A binder on an exposed protein surface faces a chemical trade: it must displace water from a mix of aromatic, polar and charged groups and offer them something in return. Here that surface belongs to a WH1 domain-containing protein from jawed vertebrates.

Target sequence: MSETSICQARATVMLYDDANKKWVPSGNGPQVFSRVHIYHNPSNNTFRVVGRKIQQDQQVVINCPIAKGLKYNQATASFHQWRDMRQVWGLNFGSKEDAMLFANGMHHALEVLEGTASVGTAGPRPVNNGPSAEELEQQRR

Starting design, a 67-residue helical minibinder: SKIQEEFDQMTLDPLKQNAEEAKREGRVSKVVVENMEYFIANSKLPGIVREVRKLLKEVRAVWAAQQ

Folding the sequences together gives this model.
Amino acid sequence: MSETSICQARATVMLYDDANKKWVPSGNGPQVFSRVHIYHNPSNNTFRVVGRKIQQDQQVVINCPIAKGLKYNQATASFHQWRDMRQVWGLNFGSKEDAMLFANGMHHALEVLEGTASVGTAGPRPVNNGPSAEELEQQRR
Amino acid sequence: SKIQEEFDQMTLDPLKQNAEEAKREGRVSKVVVENMEYFIANSKLPGIVREVRKLLKEVRAVWAAQQ
């Protein structure tokens, strides 16, 4: 298995429109809840945020790699935000419990990424954790 | 920091939207009030905090009226 979900939470996924100083929903159509995961790829020790709408077309509304050094901002108990090289992402969580769960997962991912910075690709040699990265990449997107 | 100041500025929009919705619908959840209180307690930008205090006053009026 090339990727496993280390947490999931329900949130509406938002992008910041800097020109208009407003948050807008990611994806097409109305603002609806998505199930948002943090996926871990143990083959290369990477993480990404992937979210799909819970209902309707189940559109992928976020697929964002988690870079080392990402600043994750808990702006309120139920609204968190961060930036990547292209966009500023926001998650409007359905509950404070989901927000805390996701923040814990993000901090874990960032902690792991920080611990592997000096070792690069020569990280520990764990026992096989499941199907190969190639097999999971074909199933996951 | 400068990044945190940018984030605080970006947070103003969802808080404004919460206040607008509260006034339009005549109701507001306790979470909305708590989020504004949390923001005021933690932001170091006095101009933004002043704006959120105005929003908090509006949503507290809605909250009180629905009780």

All structures and binding outcomes here come from computation, and none is measured. Each mutant is compared with the parent, the best design so far.

## Positions 3 and 38

Problem: Binder Ile3 grazes target Lys71, and binder Tyr38 grazes target Gln74 and Ala75. What comes of swapping Ile3 to Glu and Tyr38 to Ile?

Solution: The pair is predicted to be beneficial and is carried forward. Glu3 rests against target Lys71 and forms a salt bridge with Arg83, while Ile38 has no lasting contact. An acid plausibly suits this basic patch, but neither swap is tested alone.

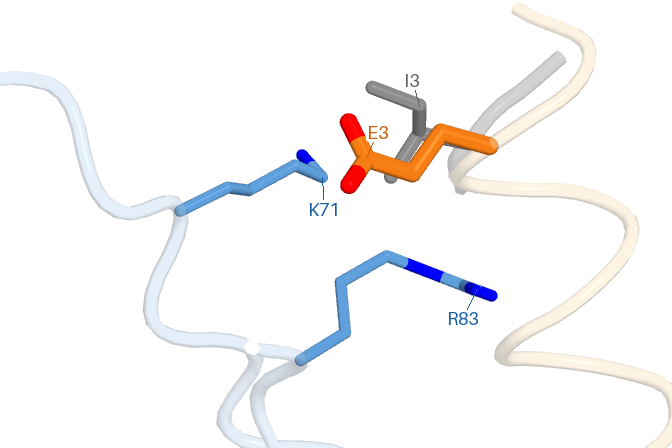
Ile3 to Glu, with the old side chain gray, the new one orange, and target Lys71 and Arg83 blue. Each close-up shows one of several predicted models, with close polar atoms joined by dashes; the text goes by what most predictions agree on, which may be fewer bonds.

## Positions 6, 13 and 39

Problem: Binder Glu6 pairs with target Arg83, Asp13 lies against target Lys22 and Trp23 and hydrogen-bonds to the latter's backbone, and Phe39 brushes target Ala75. How do Glu6 to Gln, Asp13 to Trp and Phe39 to Leu fare?

Solution: The predicted loss is large, so the parent stays. Gln6 only hydrogen-bonds to Arg83, Trp13 meets target Trp23 and Phe79 without the backbone bond, and Leu39 has no stable partner. Binder Pro14 loses Trp23, suggesting that the bulky indole displaces its neighbor.

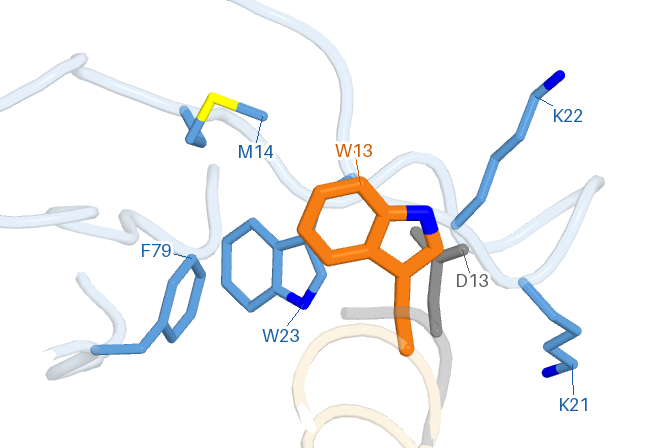
Asp13 to Trp beside target Lys22, Trp23 and Phe79.

## Position 7

Problem: Binder Phe7 nestles among target Lys71, Asn73, Gln81 and Trp82. What does Phe7 to Arg do?

Solution: The modelled interface deteriorates sharply, and the swap is dropped. Arg7 keeps only Asn73, and binder Met10 loses target Trp23. A flexible cation probably fills this space less well than a flat ring.

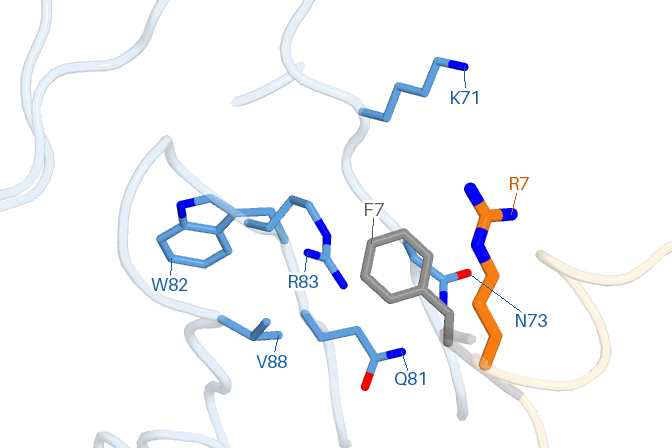
Phe7 to Arg among target Lys71, Asn73, Gln81 and Trp82.

## Position 15

Problem: Binder Leu15 just reaches target Thr76. What follows from Leu15 to His?

Solution: It is predicted to be neutral and is not kept. His15 touches Thr76 just as lightly, so the position seems peripheral.

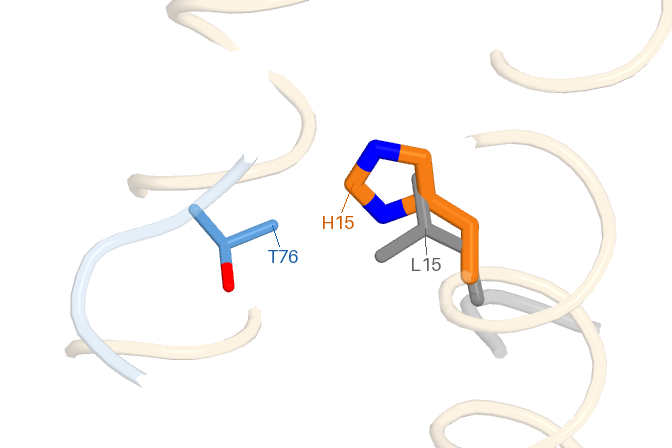
Leu15 to His near target Thr76.

## Position 14

Problem: Binder Pro14, in the first helix, rests on target Trp23. How does Pro14 to Phe fare?

Solution: A large predicted gain makes this mutant the parent. Phe14 contacts target Trp23, Phe79 and Asn92, while binder Asp13 shifts to target Tyr16 and Lys21 and binder Glu3 loses its salt bridge. The ring likely buries more aromatic surface, and removing proline may also steady the helix.

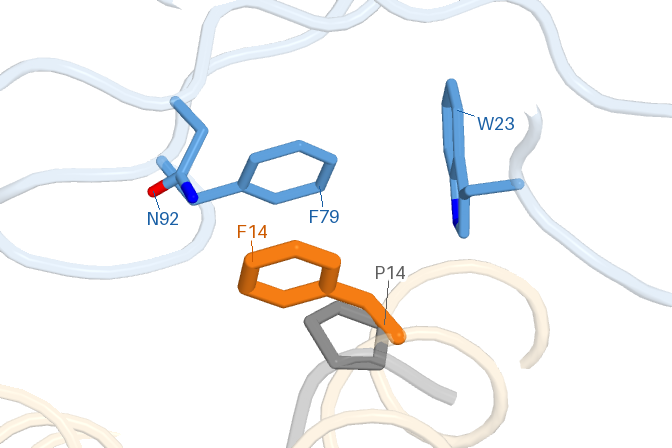
Pro14 to Phe with target Trp23, Phe79 and Asn92.

## Positions 7, 17 and 34

Problem: Binder Phe7 sits by target Gln81 and Trp82, Gln17 lies against target Lys22 and Trp23 and bonds to the latter's backbone, and Glu34 pairs with target Lys96. What about Phe7 to Asp, Gln17 to His and Glu34 to Gln?

Solution: The set is predicted to be deleterious and is discarded. Asp7 forms salt bridges with target Lys71 and Arg83, His17 turns to target Met14 and Gln31, and Gln34 scarcely reaches Lys96. The new charge pairs may not repay the lost ring packing, though any of the swaps could contribute.

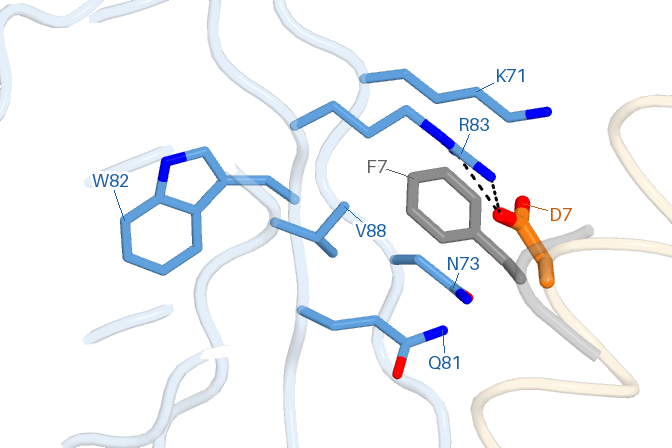
Phe7 to Asp with target Lys71, Gln81 and Arg83.

## Positions 7, 14 and 34

Problem: Binder Phe7 contacts target Lys71, Asn73, Gln81 and Trp82, Phe14 covers target Trp23, Phe79 and Asn92, and Glu34 pairs with target Lys96. What happens with Phe7 to Ile, Phe14 to Leu and Glu34 to Tyr?

Solution: A large predicted loss leaves the parent in place. Ile7 retains only Asn73, Leu14 loses Asn92, and Tyr34 leans on target Ala77 and Lys96. Smaller aliphatic groups probably cannot match the rings' reach, although the effects are not separated.

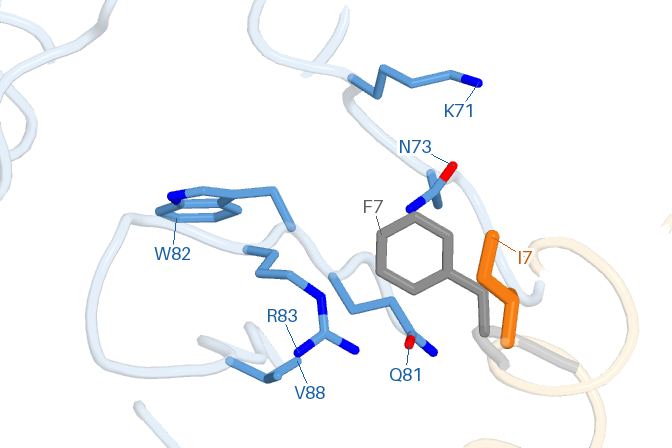
Phe7 to Ile among target Asn73, Gln81 and Trp82.

## Positions 3, 31 and 64

Problem: Binder Glu3 touches target Lys71, Val31 skims target Ser78, and Ala64 has no target partner. What do Glu3 to Met, Val31 to Ala and Ala64 to Lys bring?

Solution: The prediction hardly moves, and none is kept. Met3 still touches Lys71, while Ala31 and Lys64 stay off the target. Position 3 apparently need not be acidic.

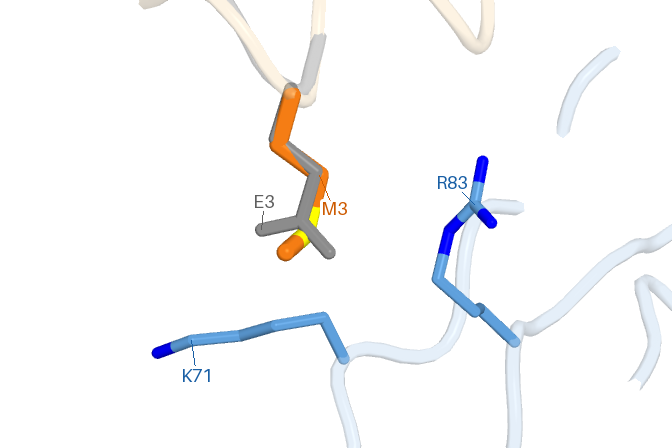
Glu3 to Met near target Lys71 and Arg83.

## Position 33

Problem: Binder Val33, in the second helix, makes no regular target contact. What is the effect of Val33 to Ile?

Solution: The predicted effect is neutral, and the parent stands. Ile33 also misses the target, so its extra carbon presumably adds nothing there.

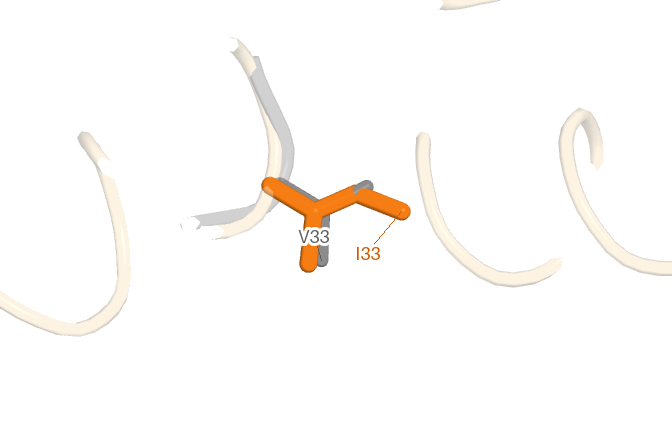
Val33 to Ile, with no target residue close enough to draw.

## Position 64

Problem: Binder Ala64 lies off the interface in the third helix. How does Ala64 to Lys fare?

Solution: Neither gain nor loss is predicted, so alanine stays. Lys64 finds no target partner. Binder Asn35 loses a hydrogen bond to target Thr76, seemingly at little cost.

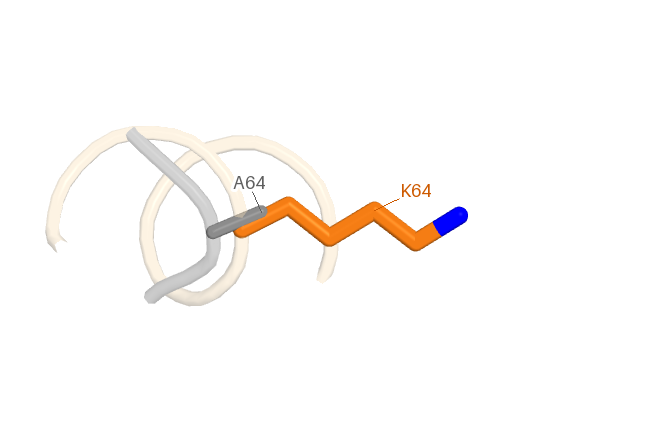
Ala64 to Lys, with no target residue nearby.

## Position 45

Problem: Binder Leu45 sits in a loop without lasting target contact. What does Leu45 to Phe change?

Solution: The swap is predicted to be neutral and is set aside. Phe45 stays off the target too, and a ring probably needs a surface to cover.

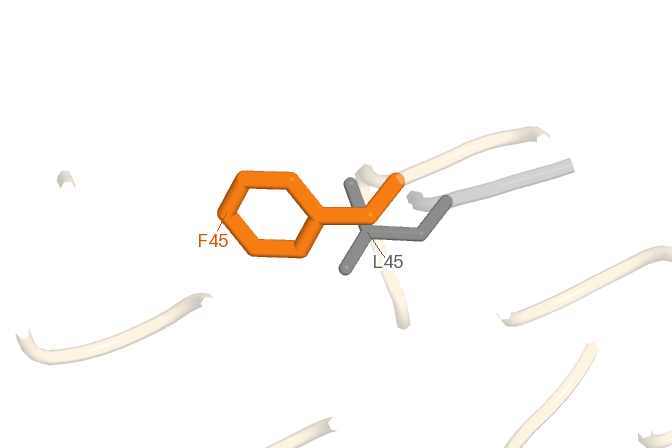
Leu45 to Phe, with no target residue in range.

## Position 34

Problem: Binder Glu34 forms a salt bridge with target Lys96. What comes of Glu34 to Ser?

Solution: The modelled interface fares about the same, and the parent remains. Ser34 gives up the contact, suggesting that water largely makes up for this charge pair.

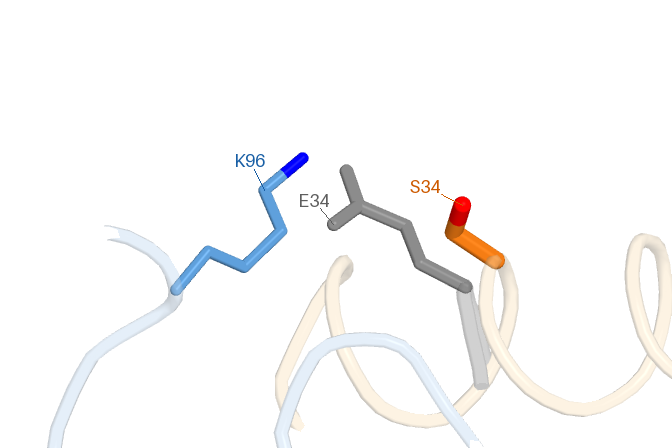
Glu34 to Ser near target Lys96.

## Positions 6 and 34

Problem: Binder Glu6 and Glu34 pair with target Arg83 and Lys96, respectively. What follows from Glu6 to Arg and Glu34 to Lys?

Solution: Together the reversals are predicted to be neutral and are not adopted. Arg6 pairs with target Asp18 but approaches the like charge of target Lys21, while Lys34 disengages. The new salt bridge may offset the losses.

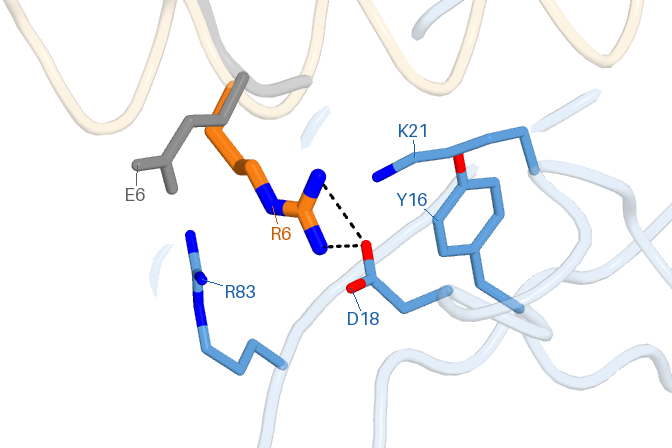
Glu6 to Arg with target Asp18, Lys21 and Arg83.

## Positions 7 and 17

Problem: Binder Phe7 lies against target Lys71, Asn73, Gln81 and Trp82, and Gln17 against target Lys22 and Trp23. How do Phe7 to Trp and Gln17 to Phe fare?

Solution: Little change is predicted, so the parent holds. Trp7 contacts target Asn73, Gln81, Trp82 and Arg83, while Phe17 moves to target Met14 and Gln31. Another aromatic ring seems acceptable at position 7, though the swaps could mask each other.

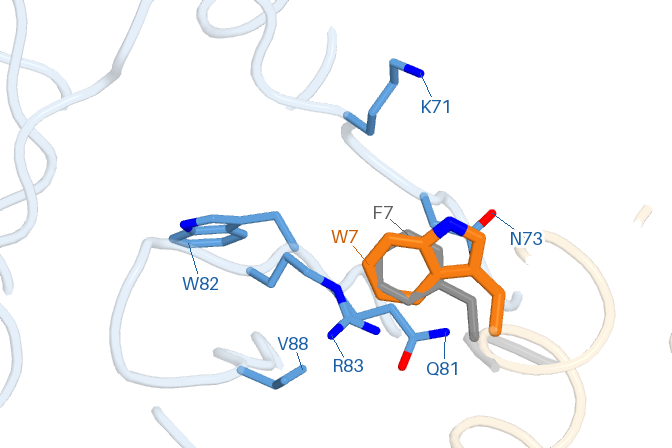
Phe7 to Trp among target Asn73, Gln81, Trp82 and Arg83.

## Positions 38, 45 and 59

Problem: Binder Ile38 brushes target Ala77, while binder Leu45 and Val59 lie off the interface. What results from Ile38 to Tyr, Leu45 to Phe and Val59 to Ala?

Solution: The modelled interface improves, and all three swaps pass to the new parent. The restored Tyr38 now spreads over target Ala75, Thr76 and Ala77, while Phe45 and Ala59 remain disengaged. That packing is a plausible cause, since Phe45 alone is predicted to be neutral, but Ala59 cannot be excluded.

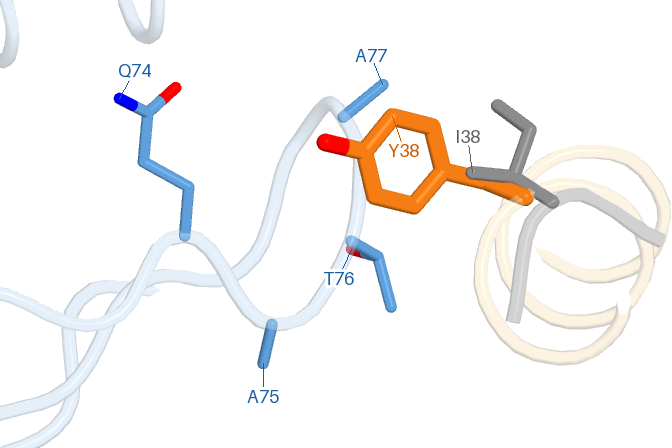
Ile38 to Tyr beside target Ala75, Thr76 and Ala77.

## Positions 31 and 33

Problem: Binder Val31 skims target Ser78, and binder Val33 has no target partner. What about Val31 to Ala with Val33 to Ile?

Solution: The prediction is level, and neither is kept. Neither new side chain engages the target, which probably explains the indifference.

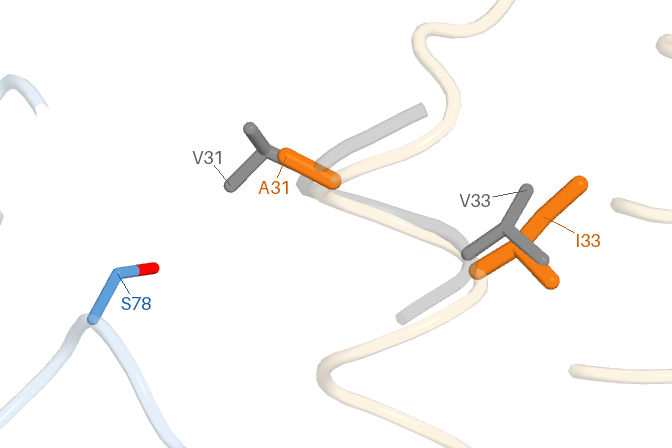
Val31 to Ala and Val33 to Ile, with target Ser78.

## Positions 6 and 21

Problem: Binder Glu6 pairs with target Arg83, while binder Glu21 has no persistent target contact. What do Glu6 to Asp and Glu21 to Ala do?

Solution: They are predicted to be neutral, leaving the parent unchanged. The shorter Asp6 hardly reaches Arg83 and Ala21 stays clear, so this salt bridge also appears dispensable.

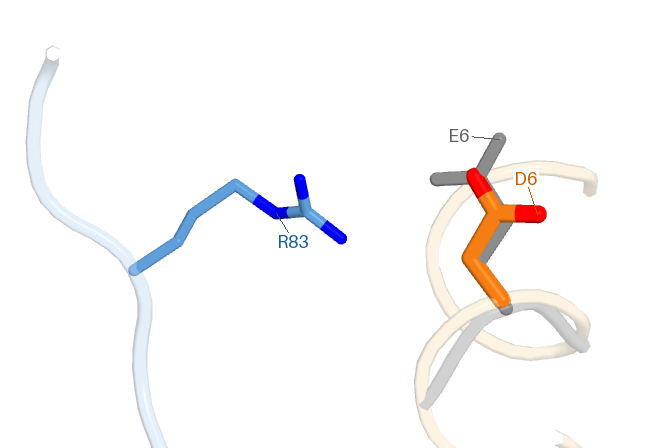
Glu6 to Asp near target Arg83.

## What the target wants

The best design overall is: SKEQEEFDQMTLDFLKQNAEEAKREGRVSKVVVENMEYFIANSKFPGIVREVRKLLKEARAVWAAQQ

It differs from the start by Ile3 to Glu, Pro14 to Phe, Leu45 to Phe and Val59 to Ala, with a large predicted gain and a confidently modelled interface.

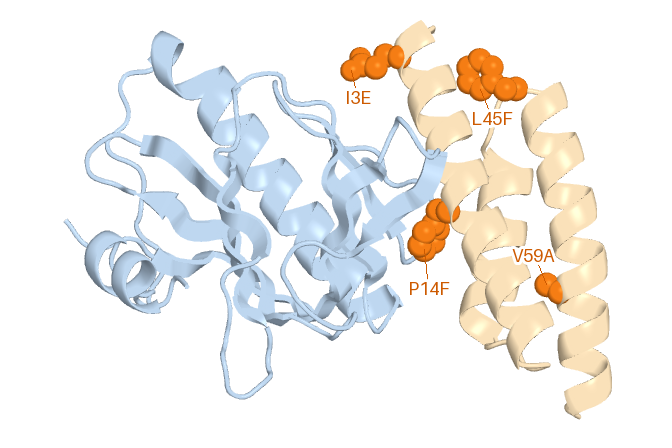
The final complex, with the target pale blue, the binder pale orange and side chains that differ from the start as orange spheres.

The predictions favor aromatic anchors on the binder's first helix. Phe14, on target Trp23, Phe79 and Asn92, has the clearest support. Position 7 suits Phe, or perhaps Trp, against target Asn73, Gln81 and Trp82. On the second helix, Tyr38 over target Ala75 to Ala77 may help.

Around these, binder Met10 contacts target Tyr16, Trp23 and Val88. Binder Thr11, Asp13, Gln17 and Asn35 hydrogen-bond to target Gln81, Tyr16, the Trp23 backbone and Ser78, respectively. None of these binder residues is varied alone, so their individual worth is uncertain.

The models are largely indifferent to the salt bridges from binder positions 6 and 34, and to most swaps away from the interface. They disfavor the mutants with a charged or aliphatic residue at position 7, and the combinations containing Trp13 or Leu14. Above all, they favor keeping well-seated rings over trading them for charge pairs.